Mutating a minibinder against tRNA-guanine(15) transglycosylase

The target was tRNA-guanine(15) transglycosylase.

Target sequence: MAKTSRADLRTTADYQFGRGAGDALFPAEAHLEIDYSTGGRPSQIHAPDGRLASMGTDGRFTLGFAGGRRLHDHLDAPAYRVYVGDESEPFVRDGENTFAKFVDDCGSEIRPGDEVLVVHEGGELLGVGRAELSATGMQDFQTGMAVMVREGVEEYVDAEA

Starting binder sequence: MNEFERFFEELGSREAYEEFKEWYREEGYGNADEAPDDLYSEDEFYDIIREFMRAYARERYGR

In silico complex, binder last:
Amino acid sequence: MAKTSRADLRTTADYQFGRGAGDALFPAEAHLEIDYSTGGRPSQIHAPDGRLASMGTDGRFTLGFAGGRRLHDHLDAPAYRVYVGDESEPFVRDGENTFAKFVDDCGSEIRPGDEVLVVHEGGELLGVGRAELSATGMQDFQTGMAVMVREGVEEYVDAEA
Amino acid sequence: MNEFERFFEELGSREAYEEFKEWYREEGYGNADEAPDDLYSEDEFYDIIREFMRAYARERYGR
């Protein structure tokens, strides 16, 4: 198959993030700009508000902040959320990683390798990234990295300016 | 590099490490670059980091 269809994008997002995620990320009438790899994989997916996602070679999406925001609006709390307090907020906003010692709570479904939304304890989206630990791993105060943050809100704002 | 510098490298901010070194000296701990490995227990290490992060957040966000 040369190129992934928009319907396939939505189906893949539903499998990864749950029912309705595909419509949230890639609404049927959305203006999407899709860059394809030589093999036809959608390497970058942009909307007017920024980068939504990229599809990895494993067929799963990685999120840009704009994509994370769409999921944040769609997914009921605490799904795919990693909660941090005031002390972590400026670092995550700048795109810096989250250690397990500083995680206050998280969605119970999170597994290593999942894309997650790093949020302030009041619910505000601070960044998006990849979970390095399961929900149980984060909550048991494990030493080490909980989230490799890919894009913080301040980085997103700077790029749109 | 010592454990503090390694932490901030993994955090993703060398700028934050420069801020941490100044804070560490101001708080009376000394020179963070010269802190030997195993100077602190794991709990003490993260308590120091957490206190810095709280001070940093208060200065930037008034929290």

Nothing was measured experimentally; all structures and binding effects were computational predictions.

Trial 1 changed the starting binder from M to R at position 53 and from R to P at position 63. For this variant, the predicted strength of binding shrank sharply, and no reliable pose emerged. Binder M53, in helix 3, had rested against target E87, S88, F91 and F102, while the terminal R63 had formed salt bridges with target D86 and E89. Burying a charge and removing those bridges could each have hurt.

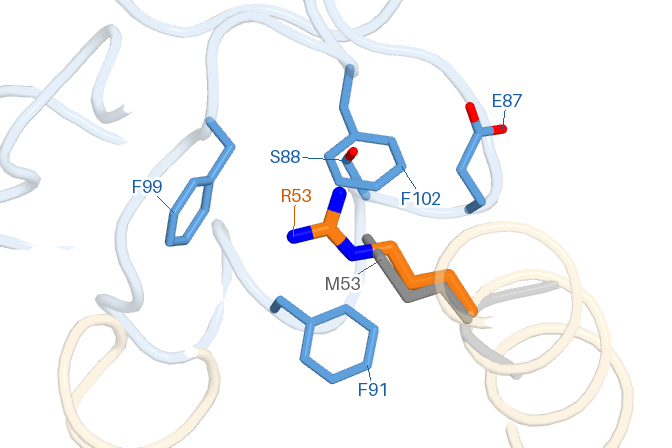
M to R at position 53, overlaid on the earlier pose, with the old side chain gray, the new one orange and target E87, S88, F91, F99 and F102 blue. Throughout, dashed lines are the polar contacts of just the one model drawn; the text goes by what most predictions agree on, which may be fewer bonds.

Trial 2 made only R to I at position 63, which was predicted to be very unfavorable for binding. Besides its salt bridges, the arginine had hydrogen-bonded to target H120. The variant could not be placed with confidence, probably because a nonpolar side chain could supply neither interaction.

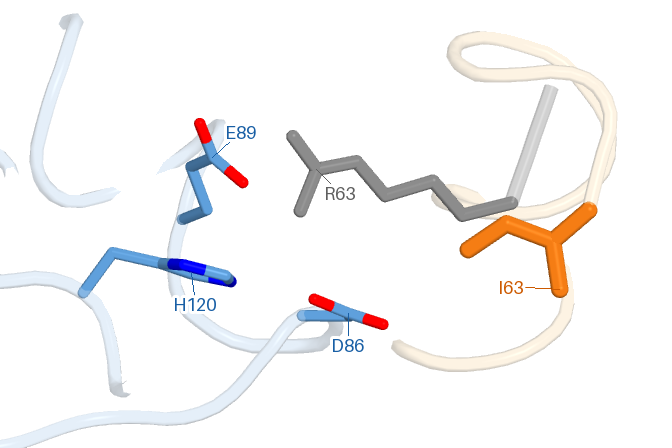
R to I at position 63, overlaid on the earlier pose, near target D86, E89 and H120.

Trial 3 evaluated E to A at position 42. This binder was predicted to bind about as strongly as the working design, still the starting sequence, and was not adopted. Alanine gave up the hydrogen bond to target T143, and the one between binder Y61 and target R93 also disappeared. Neither bond appeared to contribute much.

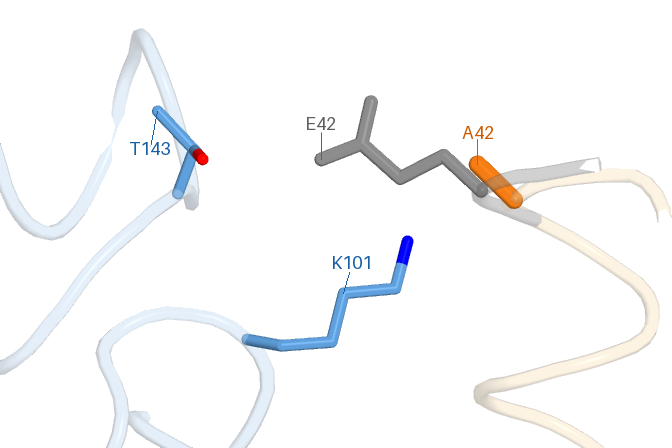
E to A at position 42, near target K101 and T143.

Trial 4 changed A to F at position 57. The modelled strength of binding shrank, and the pose became uncertain. The small alanine in helix 3 had sat directly against target P90, where there may have been too little room for a ring.

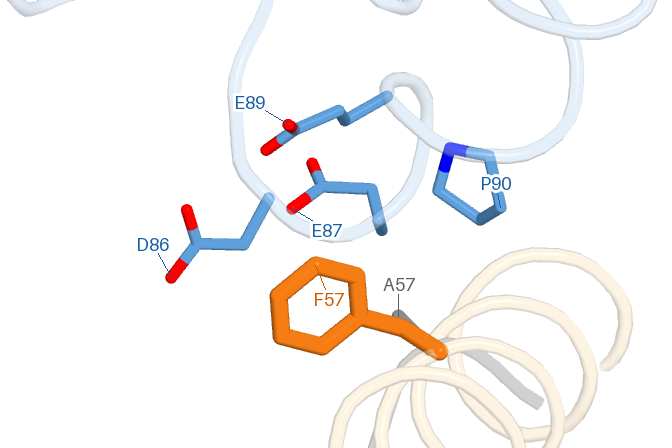
A to F at position 57, near target D86, E87, E89 and P90.

Trial 5, L to F at position 11, was computed to be highly unfavorable. This helix 1 leucine had nestled against target F91, E96 and F99, with a backbone-to-backbone hydrogen bond to target N97. Phenylalanine gave no dependable pose, suggesting that shape mattered here as well as hydrophobicity.

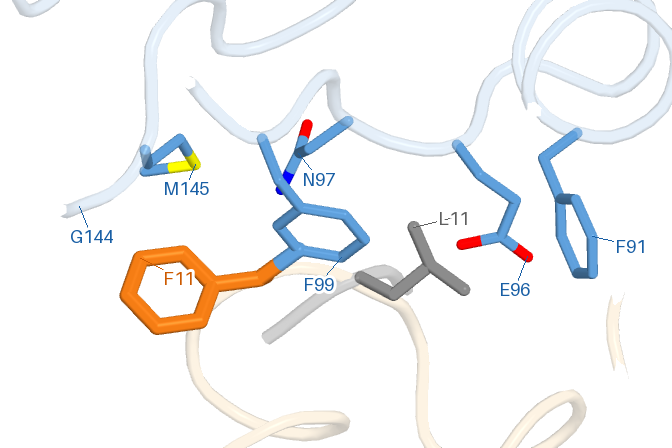
L to F at position 11, near target F91, E96, N97 and F99.

Trial 6 evaluated L to V at position 11 with Y to I at position 46. This binder was predicted to bind far more weakly than the working design, and its placement was unresolved. Binder Y46 had lain against target K101 and F102. Both mutations put shorter, beta-branched side chains beside target rings, and either might have loosened the packing.

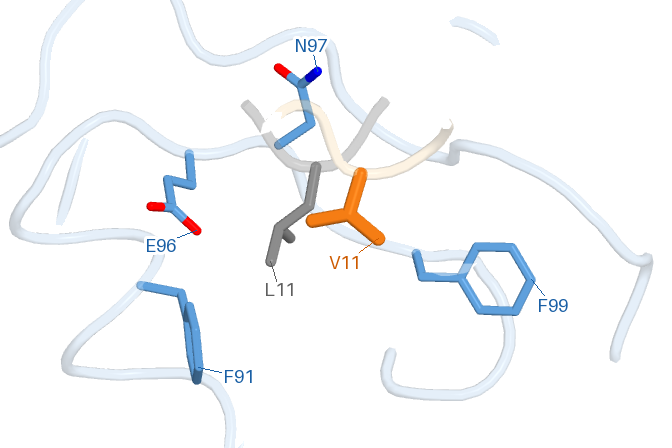
L to V at position 11, near target F91, E96, N97 and F99.

Trial 7 changed E to V at position 10. For this variant, the expected strength of binding fell, with no trustworthy pose. Binder E10 had touched target F99 and made a backbone hydrogen bond to target N97. Valine is a poorer helix former and might have disturbed that geometry.

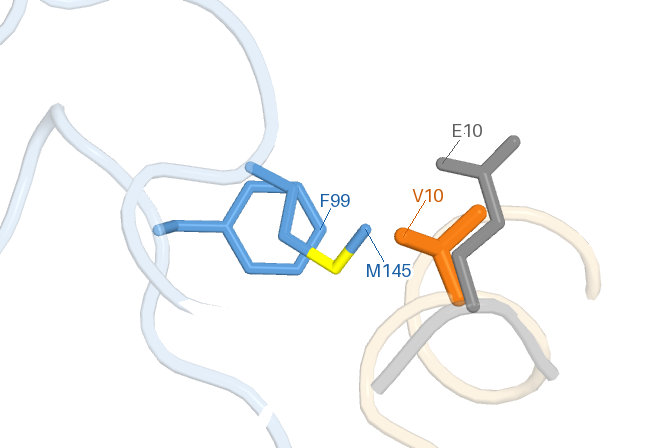
E to V at position 10, near target F99 and M145.

Trial 8 combined Y to F at position 46 with Y to L at position 61. The pair was predicted to be favorable, and the variant became the working design. Binder F46 stayed against target K101 and F102, so the hydroxyl seemed dispensable. Binder L61 kept the tyrosine's contact with target P90, gave up target R93 and reached target E89. Target K101 also gained packing from binder E42 and a salt bridge with binder D43. The trial did not separate the contributions of the two mutations.

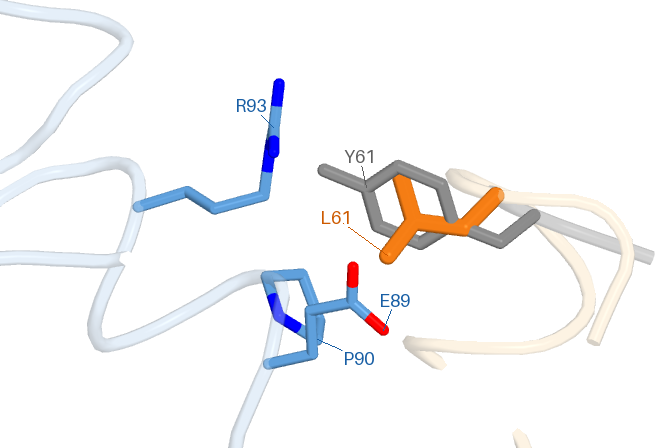
Y to L at position 61, near target E89, P90 and R93.

Trial 9 evaluated M to R at position 53 by itself. This binder was predicted to bind much more weakly than the new working design and had no credible pose. The flexible, nonpolar methionine had fitted against target F91 and F102. Arginine probably paid too much to shed its water there, even with target E87 nearby.

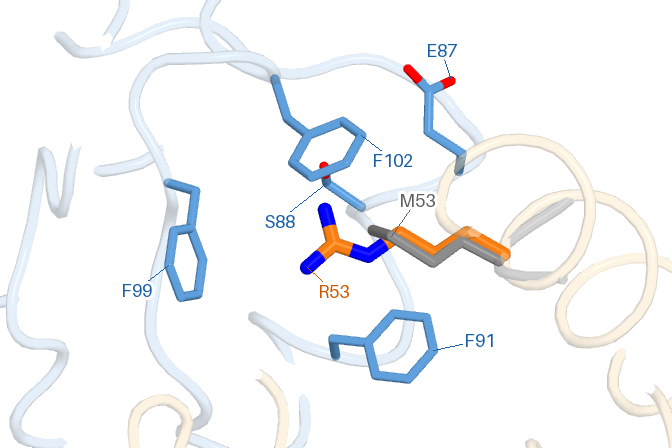
M to R at position 53, overlaid on the earlier pose, near target E87, S88, F91, F99 and F102.

Trial 10 changed L to T at position 11. The computed strength of binding shrank greatly, and the binder's position was left in doubt. Threonine, shorter and more polar than leucine, was likely a poor partner for the rings of target F91 and F99.

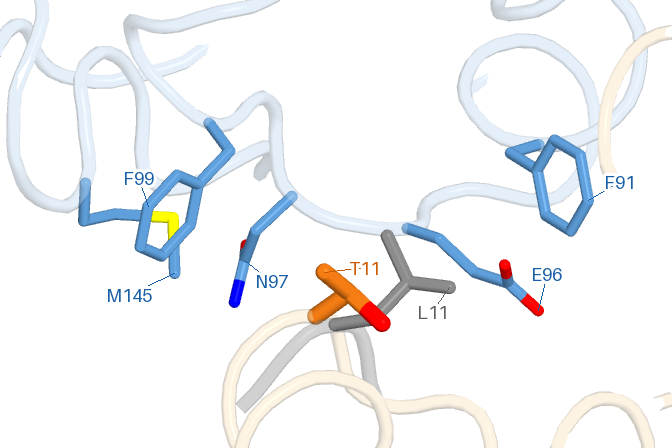
L to T at position 11, near target F91, E96, N97 and F99.

Trial 11 made L to V at position 11 on its own, and the prediction was unfavorable. Valine preserved the backbone bond to target N97 and the contacts with target E96 and F99, but no longer reached target F91. A new contact between binder F46 and target F99 did not compensate. Leucine's extra length appeared to matter for spanning both rings.

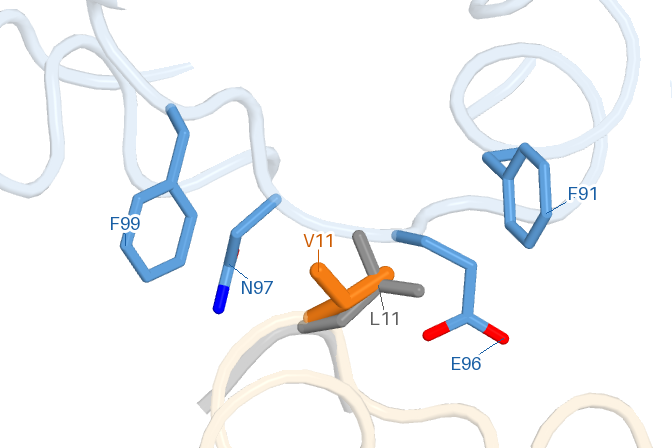
L to V at position 11, near target F91, E96, N97 and F99.

Trial 12 evaluated P to A at position 36. This binder was predicted to bind more strongly than the working design and replaced it. Neither residue at this loop position made steady contact with the target, so contacts did not explain the gain. Releasing proline's backbone constraint may have helped the helices settle.

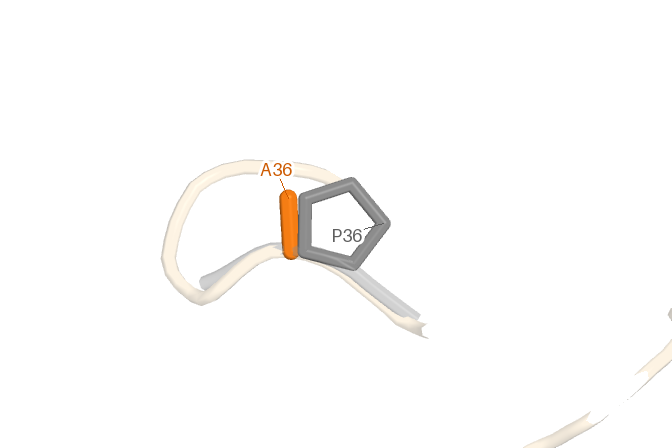
P to A at position 36, with no target residue close enough to draw.

Trial 13 changed D to E at position 33. For this variant, the predicted strength of binding grew, and the mutation was carried forward. It kept the negative charge and lengthened a loop side chain by one methylene. There was no lasting target contact before or after, which left the cause open.

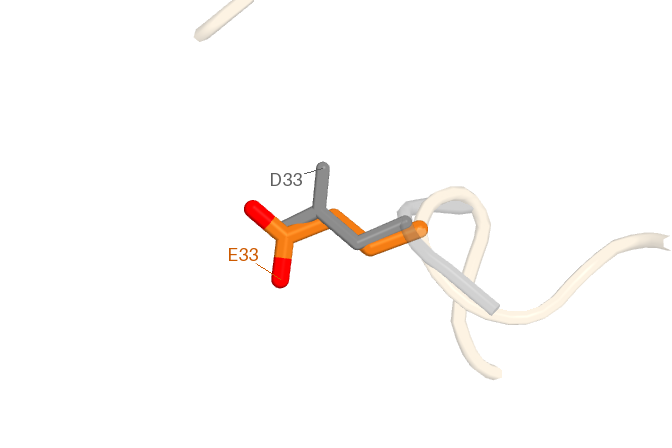
D to E at position 33, with no target residue close enough to draw.

Trial 14, L to Y at position 61, was modelled as strongly unfavorable. The restored tyrosine leaned on target P90 and R93, without its original hydrogen bond, and the contact with target E89 was lost. Since binder F46 remained, this isolated a preference for leucine in the current sequence and suggested that it had contributed in trial 8.

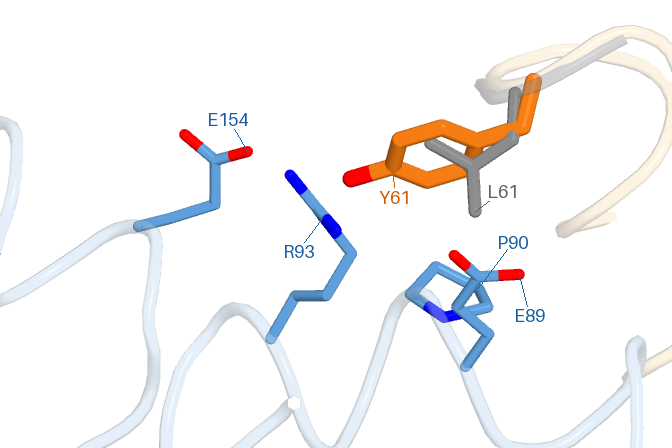
L to Y at position 61, near target E89, P90, R93 and E154.

Trial 15 evaluated E to I at position 10. This binder was expected to bind more weakly than the working design. Isoleucine retained the interactions with target N97 and F99, and binder A16 newly met target F91. However, binder L11, M53 and R63 lost their packing against target E96, S88 and D86, respectively. As with valine, a beta-branched residue here may have disturbed how the binder sat.

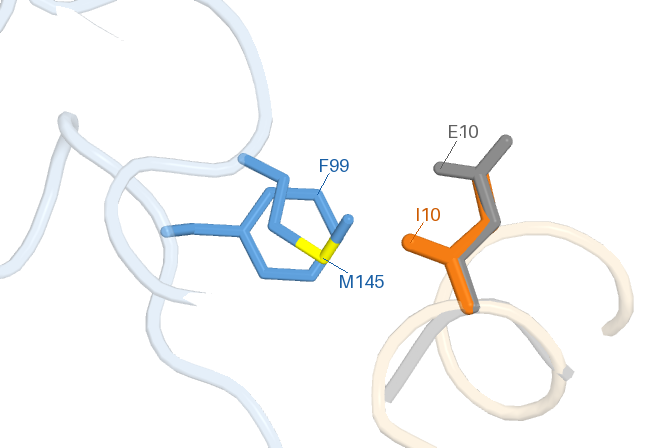
E to I at position 10, near target F99 and M145.

Trial 16 changed G to Y at position 12 and A to F at position 57. The predicted strength of binding dropped steeply, and no convincing pose was found. Binder G12, in a loop, had only grazed target E96. Phenylalanine at 57 had already been unfavorable alone, so crowding at target P90 was plausible, though losing glycine's backbone freedom might have added to the cost.

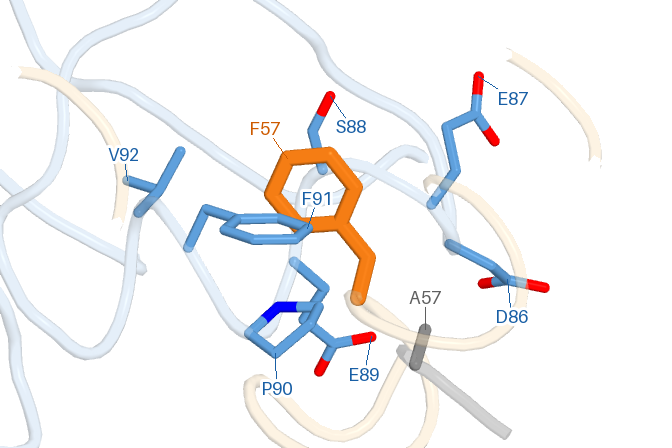
A to F at position 57, overlaid on the earlier pose, near target residues D86 through V92.

Trial 17 paired E to Q at position 10 with L to F at position 11, a combination predicted to be very unfavorable. Both backbone bonds to target N97 survived. Binder Q10 touched target M145 instead of F99, while binder F11 kept target F91 but lost E96 and F99. Binder F46 picked up target F99 without rescuing the result. This agreed with trial 5, although the glutamine's share was unknown.

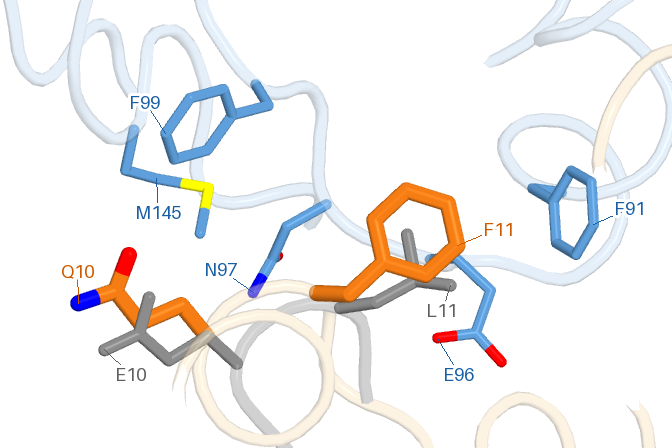
L to F at position 11 and E to Q at position 10, near target F91, E96, N97, F99 and M145.

Trial 18 evaluated F to I at position 46 with R to E at position 63. This binder was computed to bind far more weakly than the working design. Binder I46 held target K101 but lost F102. Binder E63 made no steady contact, as expected for an acid facing target D86 and E89. Binder M53 also parted from target S88, and binder Y56 from target P90. Lost aromatic packing and charge reversal could both have contributed.

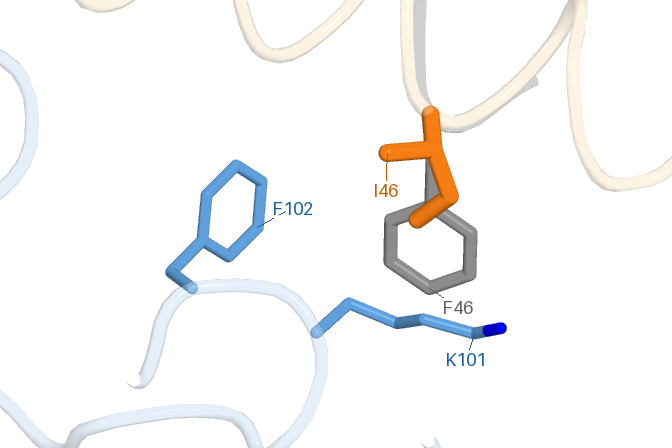
F to I at position 46, near target K101 and F102.

Trial 19 changed R to Y at position 54 and L to I at position 61. For this variant, the modelled strength of binding shrank markedly, and the pose shifted. Binder Y54 packed against and hydrogen-bonded to target E87, which the arginine had only brushed. Binder I61, however, lost target E89 and P90, and binder R63 stopped packing against target D86. Either the new ring or the altered branching could have moved the binder.

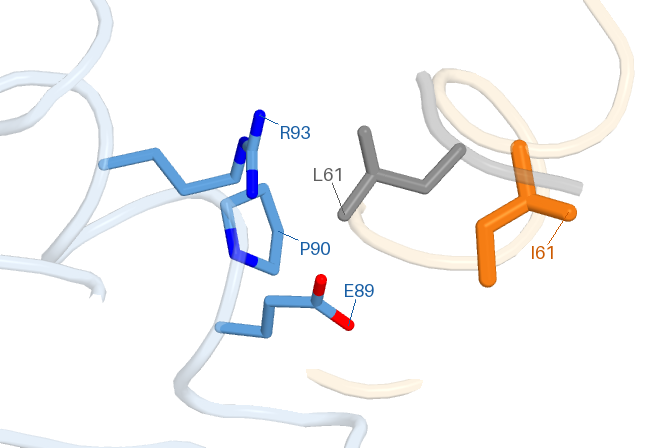
L to I at position 61, near target E89, P90 and R93.

The best design overall came from trial 13 and was predicted to bind far better than the start. It carried D to E at position 33, P to A at position 36, Y to F at position 46 and Y to L at position 61. Its confidently modelled interface included a salt bridge from binder R60 to target D94, but not the contacts that binder E42 and D43 had gained in trial 8.

Final binder sequence: MNEFERFFEELGSREAYEEFKEWYREEGYGNAEEAADDLYSEDEFFDIIREFMRAYARERLGR

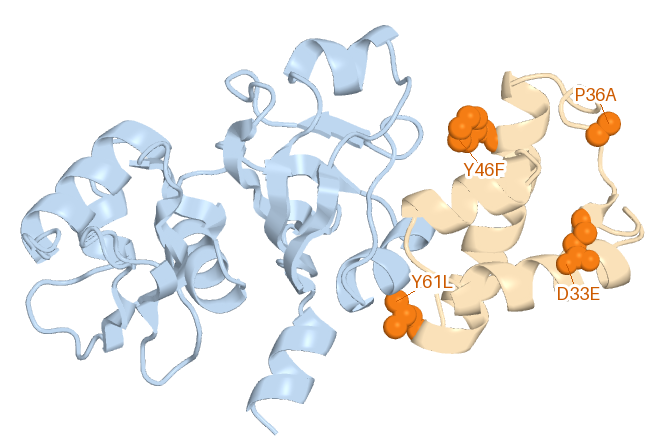
The final complex, with the target pale blue, the binder pale orange and side chains that differ from the start as orange spheres.

The predictions favored a closely fitted nonpolar surface over target P90, F91, F99 and F102. On the binder, that meant leucine at 11, methionine at 53, a small alanine at 57, leucine at 61 and probably an aromatic ring at 46, supported by the unmutated F7, I49, R50 and Y56. At the edges, they favored arginine at 63 facing target D86 and E89, and glutamate at 10 beside target N97 and F99. Away from the interface, they preferred binder E33 and A36. They argued against bulkier, shorter or polar residues at 11, beta-branching at 10, a positive charge at 53, aromatic rings at 57 or 61, and losing the positive charge at 63.